Our starting design was an antibody Fv that sat on its target, the ribosome silencing factor from Acinetobacter, by way of the light chain. CDR-L1 lay along a target strand and reached across to a helix, while CDR-L2 and a neighbouring framework residue covered one end of that helix.

Here is the target: MQAITKKQLLELVNAEVDKLIEDDETLVISDVKQEGHIFVFYADDLLNNPERIILAQEIIEKVEPLFRGKYILID

And here is the starting design: VH: EVQLVESGGGLVKPGGSLKLSCAASGFTFSKYDMSWVRQSPEKRLEWVAEVDSKGGDTYYPDTLTGRFTISRDNAKNTLYLEMTSLRSEDTAMYYCASSDHTSEYWGQGTLVTVSA VL: DIVMTQSPSSLAVSVGEKVTMSCRSSQSLRGNIEFLYPLAWFQQKPGQSPKMLIYWAFYRASGVPDRFTGSGSGTDFTLTISSVQAEDLAVYYCKQSFKGKTFGGGTKLEIK

Residues are numbered sequentially along each chain, and I'll always call the binder's heavy or light. Every structure and outcome here was computed rather than measured, so real binding may differ.

The predicted binding verdict on light E34D was an improvement. The glutamate had paired its backbone with target F41 and rested against Y42. Aspartate kept both contacts and added a salt bridge to target K33 and a hydrogen bond to Y42, while light I33 and light F35 picked up packing. Presumably the shorter side chain placed the charge better. This variant became the baseline.

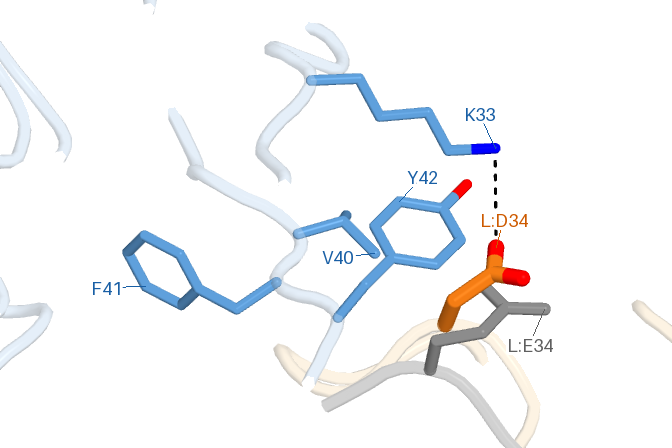
Light E34D beside target K33, V40, F41 and Y42, with the old side chain gray, the new one orange and the target's residues blue. Dashes in these pictures mark polar contacts in a single prediction; some don't hold up in repeat predictions, and the text doesn't count them.

For the light R30Q variant, the interface was predicted to bind better. Arginine had formed a salt bridge with target E35, but it also lay near the positive K33. Neutral glutamine shed both interactions and stayed against target V40. Relief from repulsion may have outweighed losing the bridge and some packing by light F35. The replacement was carried forward.

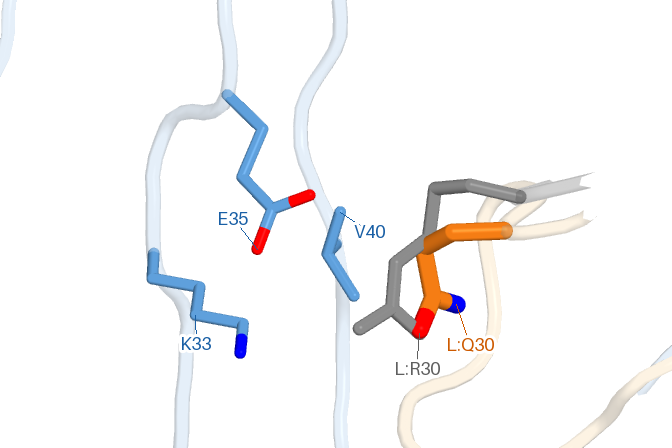
Light R30Q with target K33, E35 and V40.

The computed guess was that light F35V weakened binding. Phenylalanine had touched target Y42 and L47, whereas valine reached only L47. It was probably too short to span the patch, and the baseline stood.

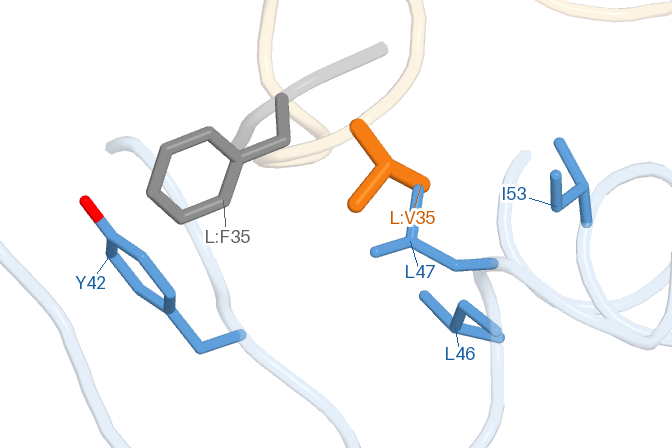
Light F35V with target Y42, L46, L47 and I53.

With light N32A built in, the target was expected to find the binder a far looser partner. Alanine kept the backbone pairing with target F41 and the contact with E64, but lacked the amide to hydrogen-bond to the backbone of F39. Neighbouring loop residues lost packing too, suggesting that this bond steadied CDR-L1. Asparagine stayed.

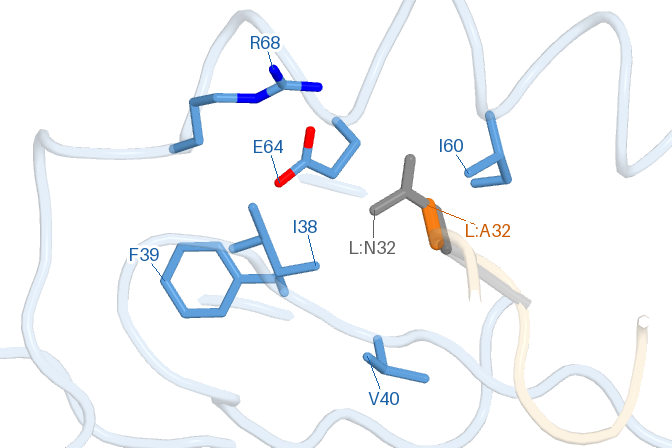
Light N32A among target I38, F39, V40, I60 and E64.

On to light N32F with light W56E: predicted binding fell sharply. The asparagine had bonded to the target strand, and the tryptophan had covered target P50, I53 and I54. The variant could not be placed reliably, so there were no new contacts to read. Removing the amide or putting charge on a nonpolar patch could each have hurt, and neither replacement was kept.

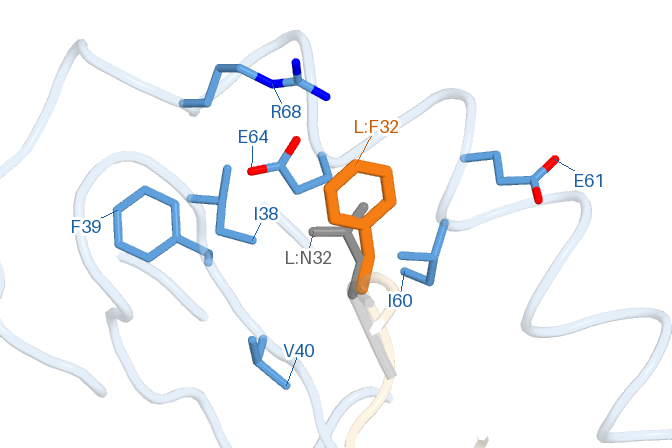
Light N32F among target I38, F39, V40, I60 and E64.

The model suggested that heavy H101G left affinity about where it was. Neither histidine nor glycine at this CDR-H3 position made lasting contact with the target, which probably explains the indifference. The baseline kept its histidine.

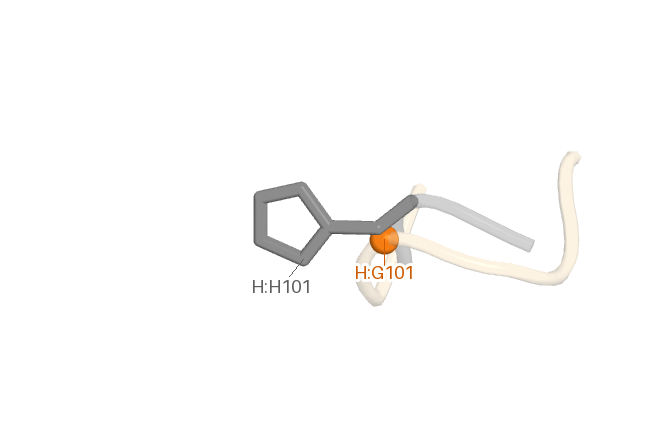
Heavy H101G, with no target residue near enough to draw.

For heavy T102L with light F58I, the computed verdict was improved binding. Neither original residue had engaged the target consistently. The leucine now lay against target P50 and E51, while the isoleucine only grazed L47. Heavy H101 also met target I54, and light F35 regained target L46 and I53. A longer nonpolar side chain plausibly suited the helix end, but the two replacements came together, so neither can take sole credit. Both entered the baseline.

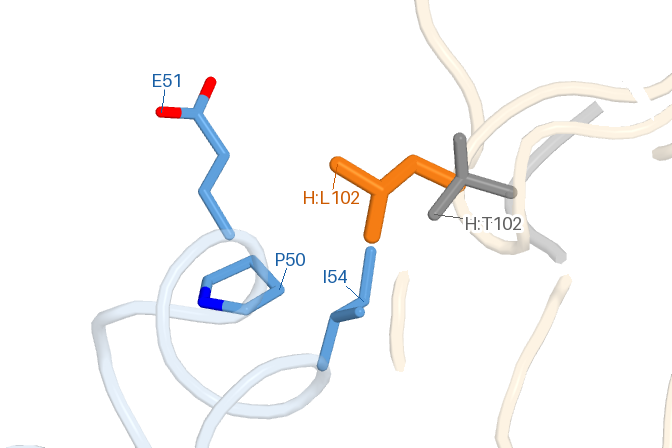
Heavy T102L with target P50, E51 and I54.

For the variant combining heavy L102P and light D34N, the interface was modelled as binding worse. Proline gave up the leucine's contacts with target P50 and E51, and heavy H101 came off target I54. Asparagine kept the backbone bond to target F41 and the packing on Y42, but lost V40 and, being neutral, the K33 salt bridge. Either replacement could have been responsible, and both were dropped.

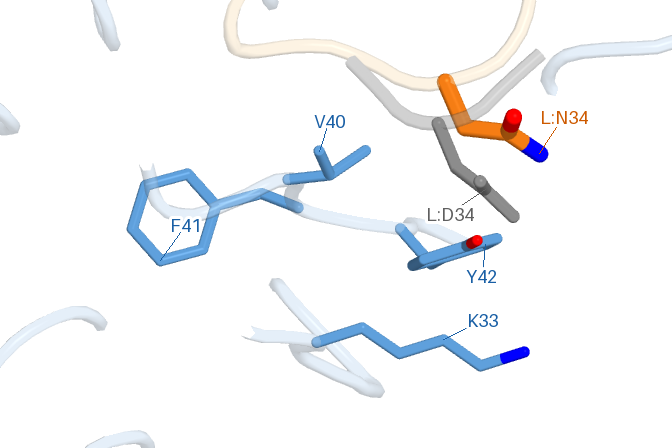
Light D34N with target K33, V40, F41 and Y42.

The prediction for light L36Y was that it weakened binding greatly. Leucine had nestled against target I53 and Q57, and tyrosine held only I53. Light F35 and light Y59 lost contacts as well, so the larger ring may have disturbed the fit of its neighbours. Leucine remained.

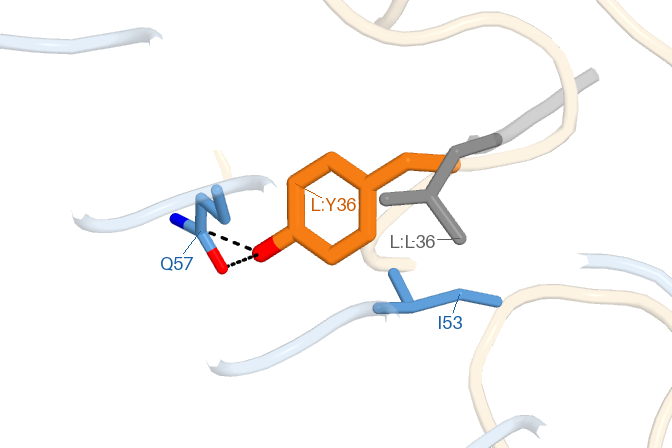
Light L36Y with target I53 and Q57.

Once light Y59Q was introduced, the binder was predicted to be a much looser partner. Tyrosine had hydrogen-bonded to the backbone of target L47 while lying against L47, P50 and I53. Glutamine merely brushed target L47, N48 and I53. A flexible amide apparently could not stand in for a broad ring with a polar tip, and the baseline was unchanged.

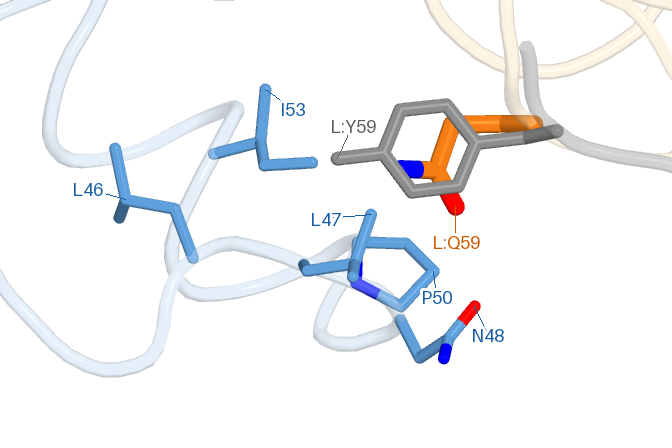
Light Y59Q with target L46, L47, N48, P50 and I53.

A note on light F35W: computed binding went down. Tryptophan preserved the phenylalanine's contacts with target Y42, L46 and L47 but missed I53. Light N32 also lost target I60, and light I33 lost target A56. Taken with the valine result, this suggested a site where shape mattered more than sheer bulk. Phenylalanine was retained.

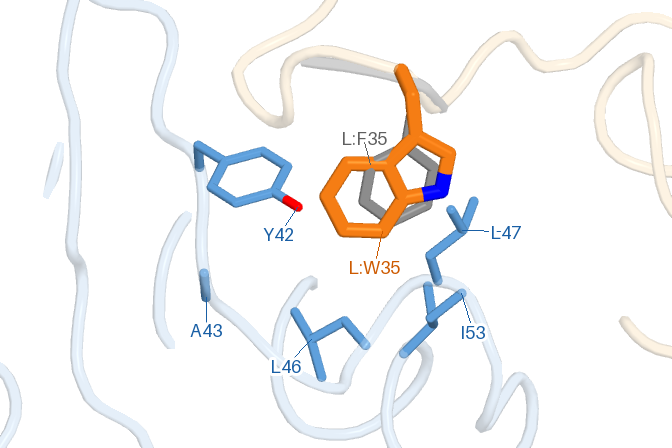
Light F35W with target Y42, A43, L46, L47 and I53.

The model suggested that light G31F with light I33P left affinity far lower than before. Glycine had skimmed target I38 and V40, and isoleucine had sat on A56, Q57 and I60. No trustworthy placement emerged for the variant. Both replacements restrict the backbone, so either might have distorted the loop where it paired with the target strand. Neither was adopted.

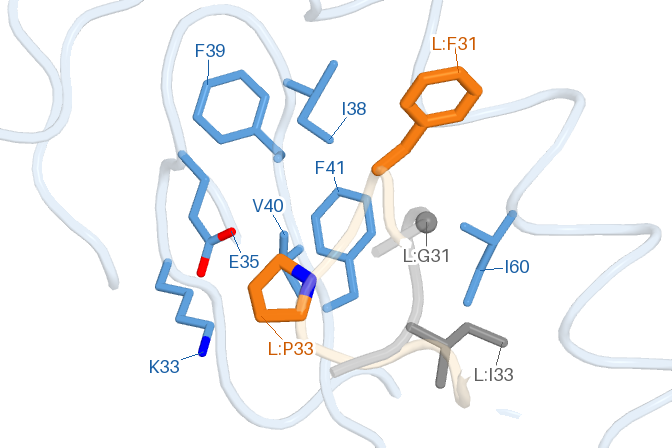
Light I33P and light G31F, laid onto the earlier design's pose, near target I38, F39, V40, F41 and I60.

The predicted verdict on light I58P was that binding worsened. Isoleucine had only a glancing contact with target L47, and proline had no steady one, which hardly explains the result. Proline may have altered the CDR-L2 backbone, since nearby light Y55 also lost target P50. Isoleucine stayed in the baseline.

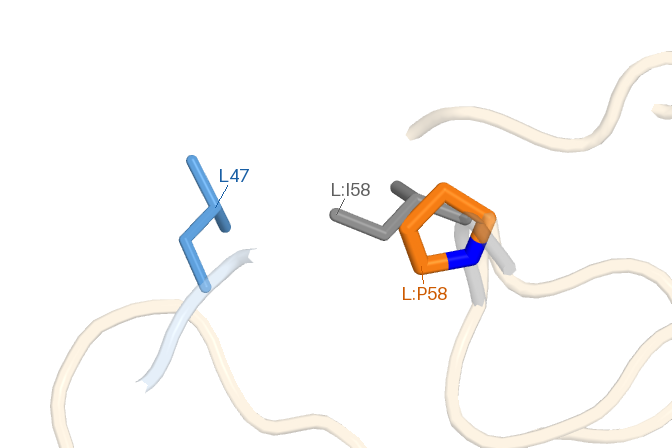
Light I58P with target L47.

For the light Y55L variant, the interface was expected to bind less well. This framework tyrosine had leaned on target P50, whereas leucine made no lasting contact, probably for lack of reach. CDR-L1 lost some packing on the helix too, and the tyrosine was kept.

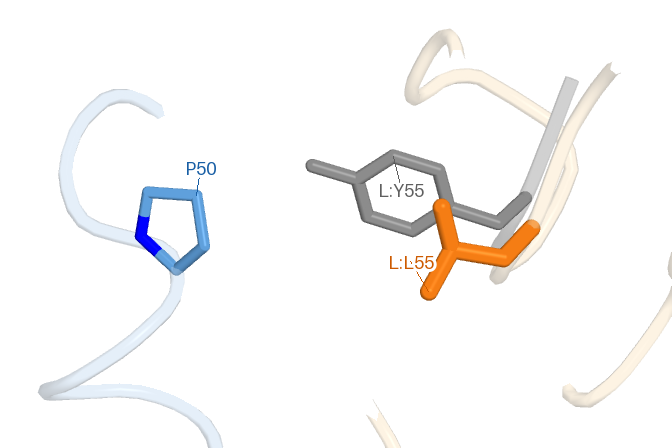
Light Y55L with target P50.

The computed guess for heavy L102A with light Y59L was much weaker binding. Alanine lost target E51 and scarcely reached P50. The new leucine still touched target L47, but gave up the tyrosine's hydrogen bond and its contacts with P50 and I53. Both replacements thinned the cover over the same helix end, though their shares could not be separated. The baseline held.

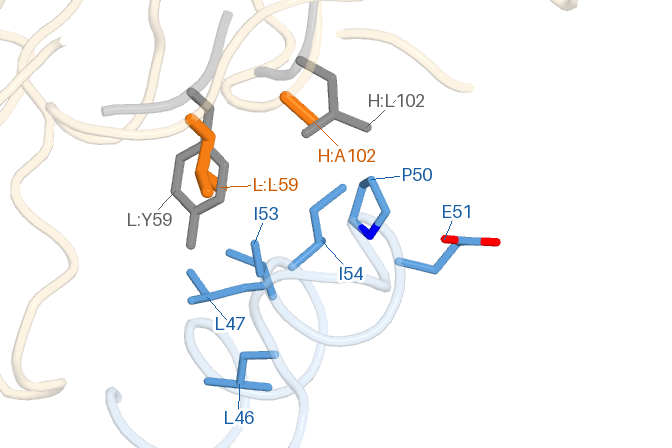
Light Y59L and heavy L102A near target L47, P50, E51 and I53.

The model suggested that light W56I left affinity lower than before. Tryptophan had spread over target P50, I53 and I54, while isoleucine only just met I53. Being nonpolar was apparently not enough without the breadth of the ring, so tryptophan remained.

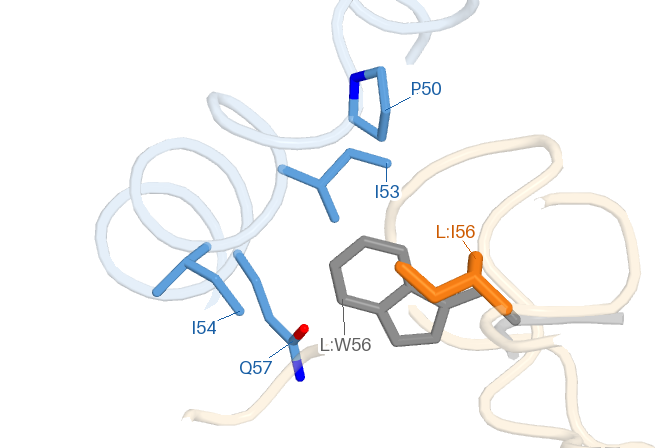
Light W56I with target P50, I53, I54 and Q57.

The best design overall therefore carried light E34D, light R30Q, light F58I and heavy T102L. It was predicted to bind far better than the start, with a confidently modelled interface.

Here is its sequence: VH: EVQLVESGGGLVKPGGSLKLSCAASGFTFSKYDMSWVRQSPEKRLEWVAEVDSKGGDTYYPDTLTGRFTISRDNAKNTLYLEMTSLRSEDTAMYYCASSDHLSEYWGQGTLVTVSA VL: DIVMTQSPSSLAVSVGEKVTMSCRSSQSLQGNIDFLYPLAWFQQKPGQSPKMLIYWAIYRASGVPDRFTGSGSGTDFTLTISSVQAEDLAVYYCKQSFKGKTFGGGTKLEIK

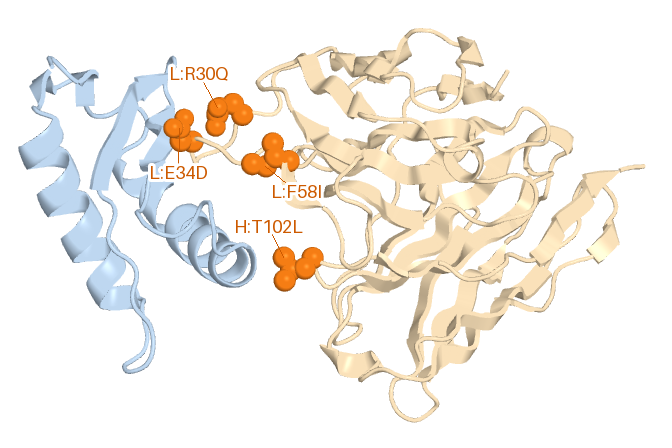
The whole final complex, with the target pale blue, the binder pale orange and the side chains that differ from the start as orange spheres.

So what did this target want? Along its strands, the predictions favored a CDR-L1 that paired with the backbone of target F41, with an amide at light N32 to bond to target F39, a short acid at light D34 for target K33, and neutral light Q30 nearby. Over the nonpolar surface around target L47, P50 and I53, they favored aromatic rings at light F35, light Y55, light W56 and light Y59, the last with a hydroxyl for the target's backbone. Aliphatic light I33 and light L36 lined the helix, and heavy L102 and light I58 were favored as a pair.

The predictions argued against positive charge beside target K33, against trimming those aromatics, and against larger rings at light 35 or light 36. They also counselled caution with proline in the binding loops, since every variant that introduced one fared worse.